# Designing a minibinder for a PARCEL domain protein

The target is a PARCEL domain protein from Mycoplasma leachii.

Target sequence: MFSKTKLFNGDITKWNISNVTSMRQMFQGAKGFKRSLSSWKPIKVTHAKDFRKDAESNIPKENLPKFSEEILKTL

Starting binder sequence: NNHVSARQRRAIRRAAREAYDEALREAKKKGLSEEEAKDVLADRYREKAEQIPGHQSGAVITFALRQLVRFMNKIEKLFQ

This is the structural model for those sequences.
């Protein structure tokens, strides 16, 4: 259910990211982005350094994809 | 990085630009907020991107999502 006044940037969760292997810098500088990515489970991702660089306030920890602990340490 | 062909890159950039232009037109017509305009952009762009050959490729998805971020930033700057 979309809220007209609160912060769903379309159906980004409908993007199939199961084949993505690198999310390095994917949302770097995403100051216009304020949605949760927590429904993403990036099963093939091996690199995510700087995923949200310069956009940390826009994508707080609870809104990150469900990265493995190993990948989380590299952000 | 995985390869994204020049034809795919052009198609993705065109789809992003078209979705952005549609979002701005709708925002003007309906008096949409910045956040509503970004929602329109994301929805229209996903619909267009799904028509591009190879859109299931991880490399194509990565390139396409980076274009979305760029255009979301453009909307933000326009509304400032």
């Amino acid at each position: 259910m979309f809220s007209k006044t609160k912060l769903f940037n379309g159906d980004i969760t409908k993007w199939n990211i199961s084949n993505v292997t690198s999310m390095r810098q994917m949302f770097q500088g995403a100051k216009g982005f304020k949605r949760s990515l927590s429904s993403w489970k990036p099963i093939k991702v091996t690199h995510a350094k700087d995923f949200r660089k310069d956009a940390e306030s826009n994508i707080p920890k609870e809104n990150l994809p469900k990265f493995s602990e190993e990948i989380l340490k590299t952000l | 990085n995985n390869h994204v062909s020049a034809r795919q890159r052009r198609a993705i950039r065109r789809a992003a630009r078209e979705a952005y232009d549609e979002a701005l037109r709708e925002a003007k017509k309906k008096g949409l907020s910045e956040e509503e305009a970004k929602d329109v952009l994301a929805d229209r762009y996903r619909e267009k991107a799904e028509q591009i050959p190879g859109h299931q490729s991880g490399a194509v998805i990565t390139f396409a999502l980076r274009q979305l971020v760029r255009f979301m930033n453009k909307i933000e700057k326009l509304f400032q």

Every structure here is modelled, and every effect on binding is a prediction rather than a measurement.

## The rim of the interface and helix 3

The binder's Glu36, in helix 2, has no lasting contact with the target. Does E36Q tighten the binder's hold or loosen it? Neither: predicted binding is about equal. Gln36 rests against the target's Thr5, apparently to little effect, and the starting sequence remains the working design.

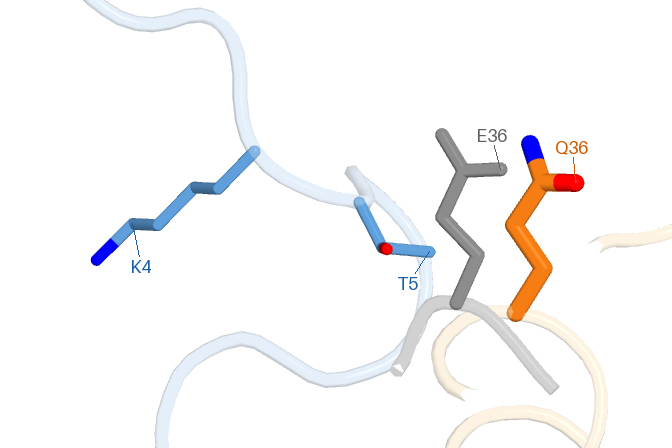
E36Q near the target's Lys4 and Thr5, with the old side chain gray, the new one orange and target residues blue. These views use one predicted model apiece and draw its polar contacts as dashes; the description keeps to bonds found in a majority of the models.

In helix 3, Arg66 hydrogen-bonds to the backbone of the target's Arg24, while Glu76 lies against its Lys31 and Gly32, bonding to the latter's backbone. Do R66D and E76D send binding up or down? Far down, in the prediction. Asp66 forms a salt bridge with the target's Lys4, but Asp76 loses touch and neighbouring contacts disappear. Shorter side chains may be unable to hold the original arrangement. Both are dropped.

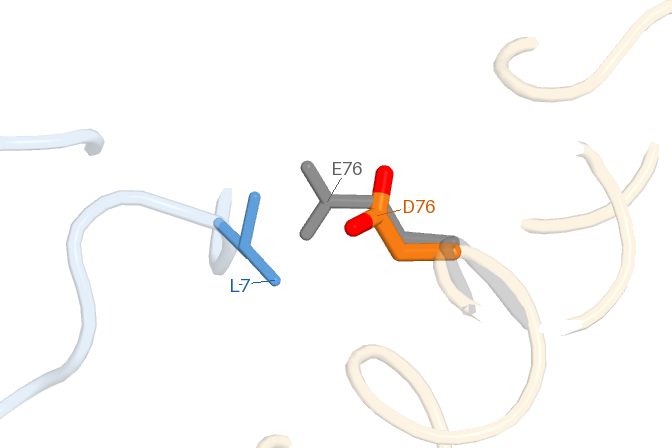
E76D near the target's Leu7, with the old binder laid onto the new pose.

The binder's Ile12, in helix 1, makes no regular target contact, and Glu76 still lies along the target's Lys31 and Gly32. Is I12V with E76S favourable? Yes, binding is predicted to improve, and both enter the working design. Val12 stays clear of the target and Ser76 only grazes Gly32. The contacts do not explain the gain, but the glutamate's grip seems dispensable.

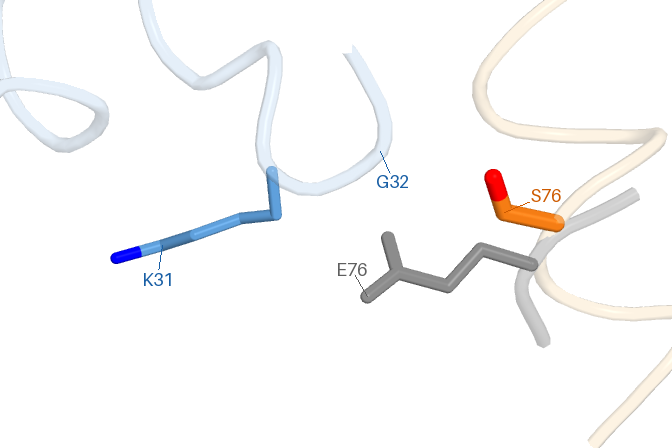
E76S beside the target's Lys31 and Gly32.

Ile61, in helix 3, sits against the target's Val20. Is I61L better or worse? Worse, in the model, so isoleucine stays. Leu61 reaches the target's Trp15 and Ile17 as well as Val20, but farther along the helix Thr62, Val69 and Asn73 lose contacts. Leucine's different branching may unseat the helix.

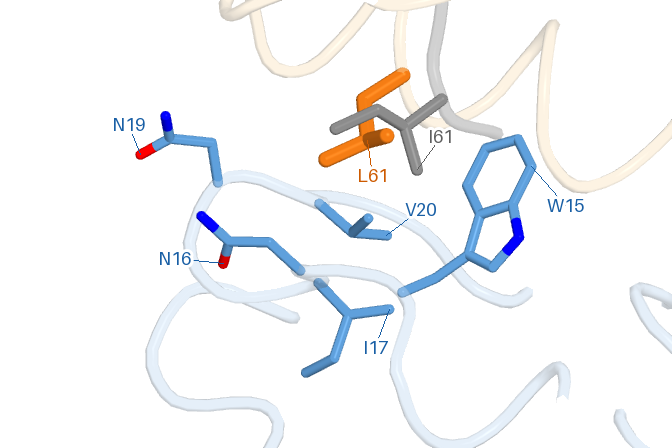
I61L among the target's Trp15, Ile17 and Val20.

Asn2, in the binder's opening loop, brushes the target's Thr21. Which way does N2T move binding? The prediction is flat. Thr2 has no stable contact, and the binder's Glu35 loses a salt bridge to the target's Arg35, suggesting that neither interaction matters much. The substitution is not kept.

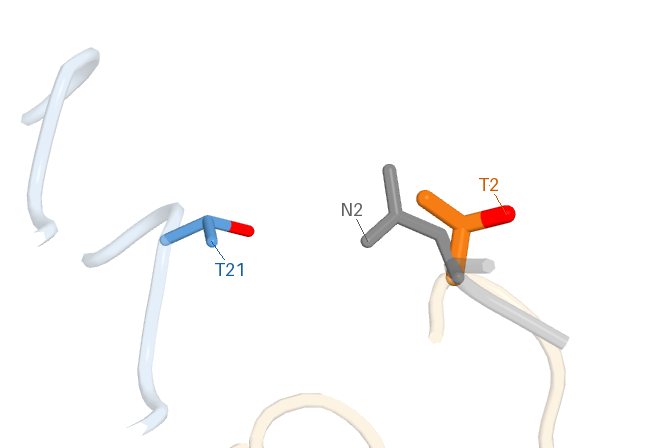
N2T near the target's Thr21.

## Around the target's Trp15

In helix 2, Tyr45 leans on the target's Trp15, while Glu50 has no settled partner on the target. Would Y45M with E50K help? Yes, the pair is predicted to be favourable and joins the working design. Met45 keeps the Trp15 contact and Lys50 stays free. The binder's Asp39 now meets the target's Asp11, and Ala42 meets its Asp11 and Ile12, although some other contacts lapse. Flexible methionine may let the helix settle differently, but the charge reversal could also contribute.

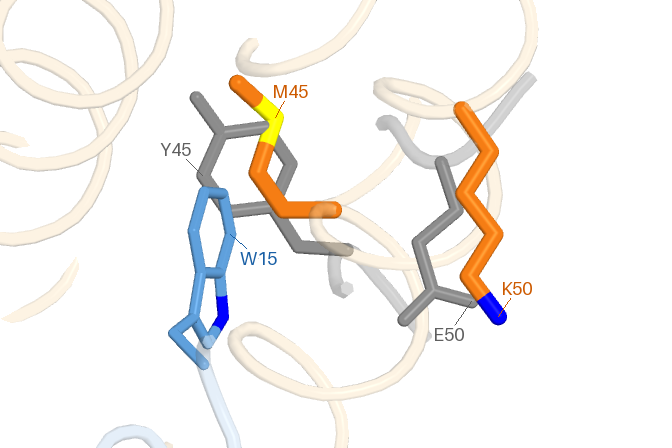
Y45M and E50K, with the target's Trp15.

Gly58, in helix 3, lightly touches the target's Asn19 and Val20. Does G58Y improve binding or weaken it? Predicted binding is far worse, and glycine stays. The model cannot place the binder with confidence, so there are no new contacts to trust. Probably a large aromatic ring has no room here.

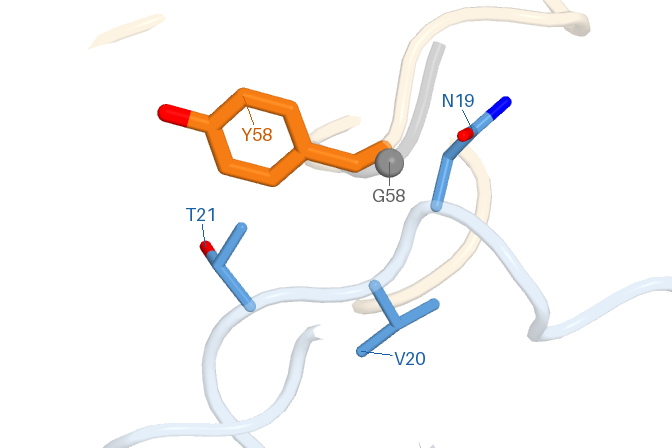
G58Y near the target's Asn19, Val20 and Thr21.

In helix 2, Glu34 skims the target's Gly32, and Arg46 lies against its Lys14 and Trp15 while hydrogen-bonding to the Asn9 backbone. Up, down or flat for E34K with R46M? Sharply down, by prediction, and the pair is discarded. Lys34 loses contact. Met46 preserves the packing but cannot donate that hydrogen bond, and the binder's Ala42 leaves the target's Asp11 and Ile12. Arginine's polar tip may help position the helix, though either substitution could be responsible.

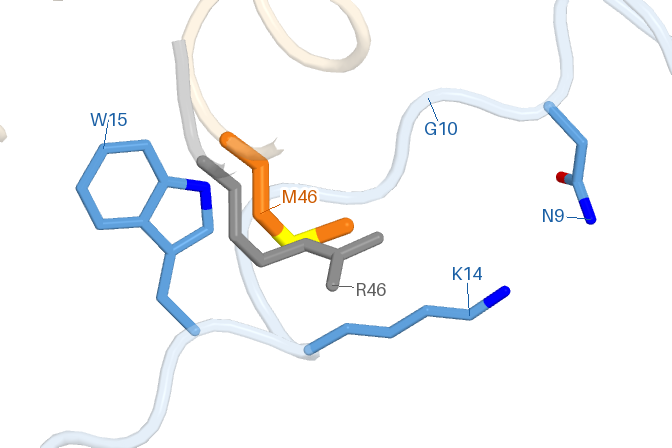
R46M among the target's Asn9, Gly10, Lys14 and Trp15.

The binder's Asp43 touches the target's Gly10, sharing a backbone hydrogen bond, and Leu65 nestles among the target's Ile12, Trp15, Met26 and Trp40. Are D43N and L65I favourable? They are predicted to be neutral and are not adopted. Asn43 keeps the same contacts, as suits a bond made through the backbone. Ile65 trades the target's Ile12 for Phe27, so this hydrophobic patch seems to accept either isomer.

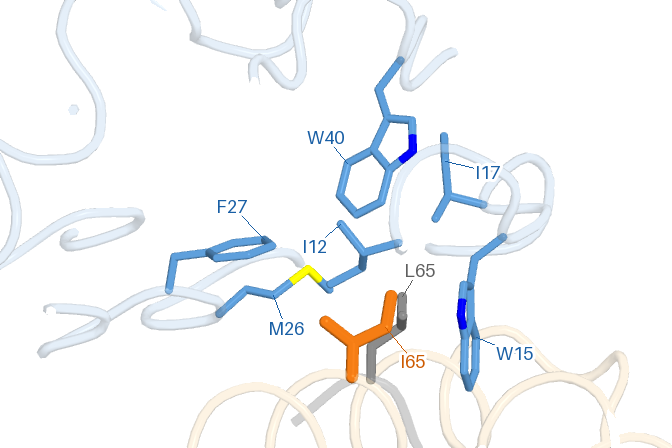
L65I among the target's Ile12, Trp15, Met26, Phe27 and Trp40.

The binder's Met45 rests on the target's Trp15, and Arg66 bonds to the target's Arg24 backbone. Better or worse with M45I and R66T? Computed binding is worse, so neither is kept. Ile45 still meets Trp15, but Thr66 reaches nothing consistently, and the binder's Ala42 and Asp43 lose contacts. As with aspartate earlier, replacing Arg66 removes its backbone bond, a plausible cost, though branched isoleucine may also shift helix 2.

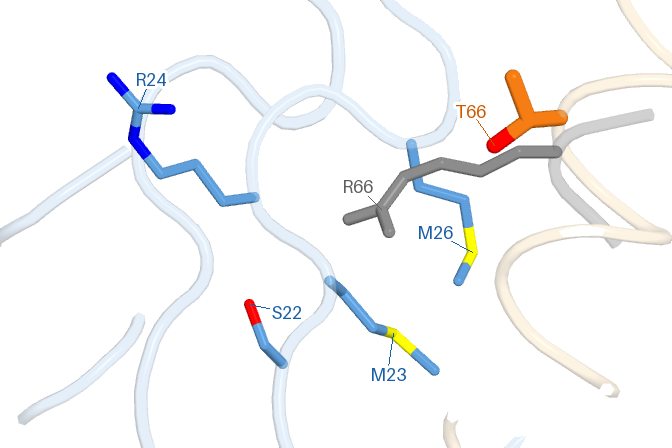
R66T near the target's Ser22, Met23, Arg24 and Met26.

The binder's Arg46 spans the target's Asn9, Lys14 and Trp15, and Leu65 occupies the hydrophobic patch. Where do R46A and L65M take binding? Far down, the model predicts, and both are set aside. Met65 retains leucine's partners. Ala46 touches the target's Gly10 and Trp15 but gives up Asn9 and Lys14, and Ala42 again leaves the target's Asp11 and Ile12. Losing arginine is the likelier cause, although this trial does not isolate it.

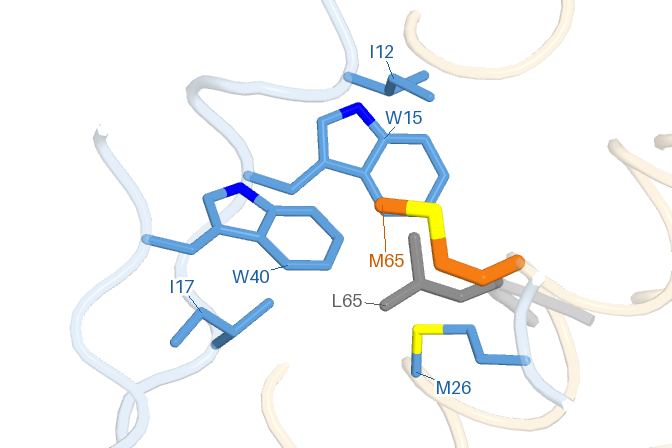
L65M among the target's Ile12, Trp15, Met26 and Trp40.

## Helix 2 and the target's loops

The binder's Asp39 touches the target's Phe8, sits close to its like-charged Asp11 and forms a salt bridge with its Arg35. Arg46 still holds the Asn9 backbone. Is D39N with R46K a favourable change? No, it is predicted to be unfavourable and is not carried forward. Asn39 keeps only a hydrogen bond to Arg35, Lys46 keeps only the Trp15 contact, and the binder's Ala42 pulls away. Removing the repulsion may not repay the lost salt bridge, and lysine's charge may not replace arginine's shape.

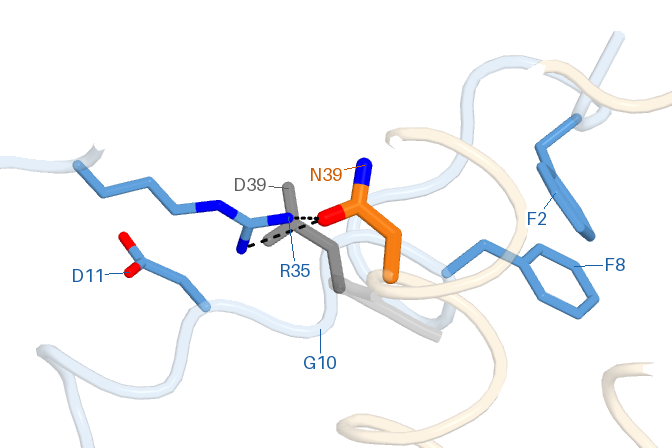
D39N near the target's Phe8, Asp11 and Arg35.

In the present working design, Glu36 rests on the target's Phe8. Is E36Q better or worse in this setting? Again predicted binding is about equal, and glutamate remains. Gln36 makes no persistent contact, which suggests that this position contributes little.

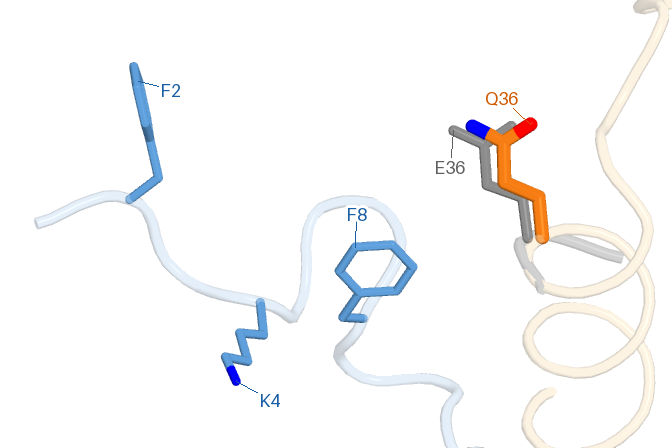
E36Q near the target's Phe2, Lys4 and Phe8.

Across on helix 3, Thr62 brushes the target's Val20, Ser22 and Met26, and Asn73 brushes its Gly29, Ala30 and Lys31. Does binding rise or fall with T62V and N73D? It is expected to fall, and the pair is dropped. Val62 fits against Val20 and Met26, Asp73 only skims the loop, and the binder's Ala42 loses hold of the target's Ile12 and Trp15. Aspartate cannot donate hydrogen bonds to backbone carbonyls as asparagine can, which may matter, but the cause is unresolved.

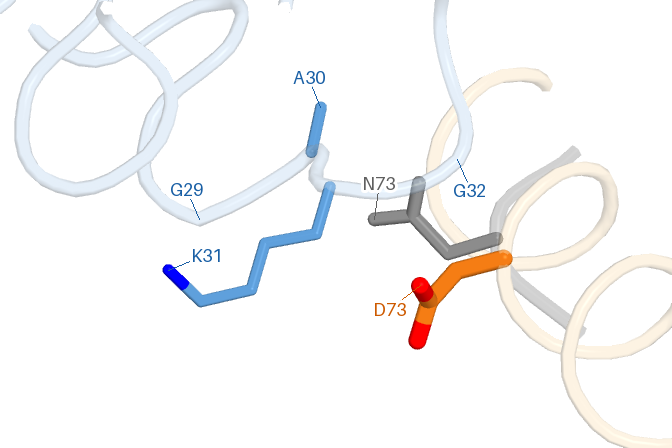
N73D beside the target's loop from Gly29 to Gly32.

The binder's Glu34 grazes the target's Gly32, while Asp39 lies against its Phe8 and Asp11 and pairs with its Arg35. Would E34L with D39W be welcome? No, the prediction is strongly unfavourable, and neither is retained. Leu34 has no regular partner, and Trp39 meets the target's Leu7 instead. The salt bridge disappears and Ala42 again loses contacts. A bulky ring probably suits this charged site poorly, though losing Glu34 may also count.

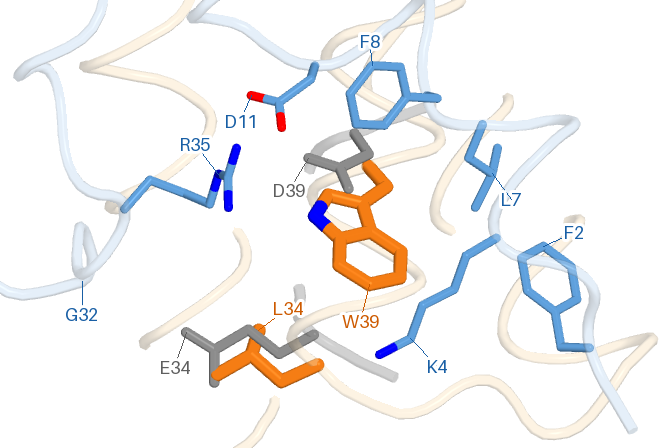
D39W and E34L, with the target's Leu7, Phe8, Asp11, Gly32 and Arg35.

## Near the target's Ile12

The binder's Asn1 has no lasting target contact. Ala42 fits against the target's Asp11 and Ile12, and its backbone hydrogen-bonds to Trp15. Better or worse with N1R and A42P? Neither, as modelled, so the working design stands. Arg1 remains free, while Pro42 touches the target's Gly10 and Ile12 and keeps the Trp15 bond. Proline often disrupts helices, but its compact ring seems to fit here.

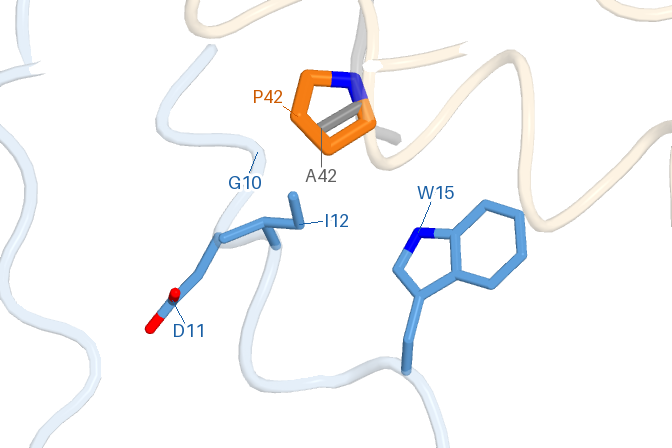
A42P among the target's Gly10, Asp11, Ile12 and Trp15.

Phe71, in helix 3, makes no sustained contact with the target. Up, down or flat for F71L? Predicted binding goes up, and Leu71 enters the working design. It has no sustained contact either, so the contacts offer no explanation. An effect on the binder's own packing is possible.

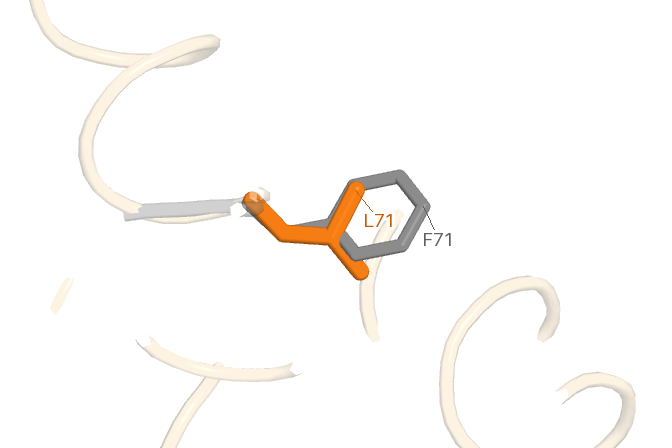
F71L, with no target residue close enough to be drawn.

Leu68, also in helix 3, lies against the target's Ile12 and Trp15. Is L68V favourable? No, binding is predicted to weaken, so leucine stays. Val68 keeps Trp15 but loses Ile12, which the binder's Met72 now touches. Valine is probably too short to fill the space.

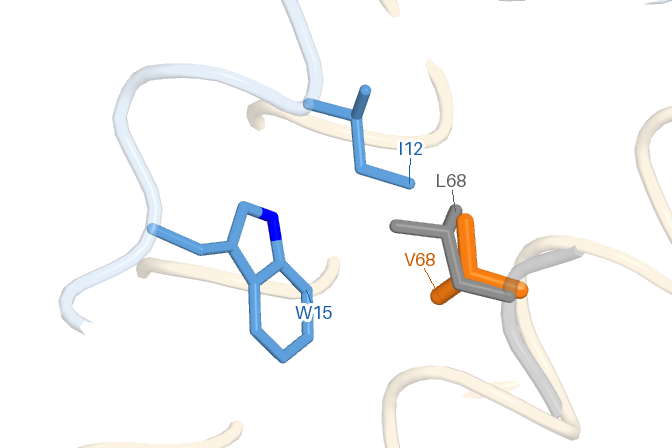
L68V beside the target's Ile12 and Trp15.

## What this target wants from a binder

The best design carries I12V, Y45M, E50K, F71L and E76S. It is predicted to bind far better than the starting sequence, with a confidently modelled interface.

Final binder sequence: NNHVSARQRRAVRRAAREAYDEALREAKKKGLSEEEAKDVLADRMREKAKQIPGHQSGAVITFALRQLVRLMNKISKLFQ

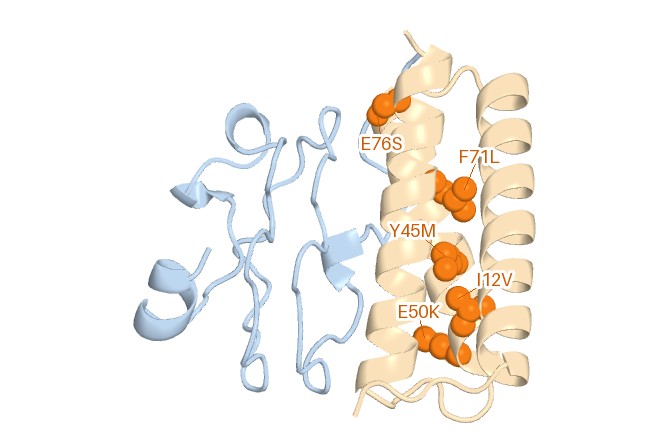
The final complex, with the target pale blue, the binder pale orange and the side chains that differ from the start as orange spheres.

The predictions favour a well-fitted hydrophobic centre. The binder's Met45, Ala64, Leu65 and Leu68 gather around the target's Trp15, while Ile61, Val69 and Met72 cover its Val20, Phe27 and Phe33. Shape matters: isoleucine is preferred to leucine at binder position 61 and leucine to valine at 68, whereas 65 appears to tolerate isoleucine. A compact residue at 42 should stay against the target's Ile12, a contact lost in many of the weaker predictions.

Around that centre, the predictions favour keeping the binder's Asp39 for the target's Arg35, Arg46 along its Lys14 and Trp15, and Arg66 for its Arg24 backbone. Every replacement at these positions, and at Glu34, fared worse in the models, though always alongside another substitution.

The models argue against bulk at binder position 58, and against trusting extra contacts that come at the expense of existing ones. They also favour looking beyond the interface, since leucine at 71 improves predicted binding with no steady hold on the target.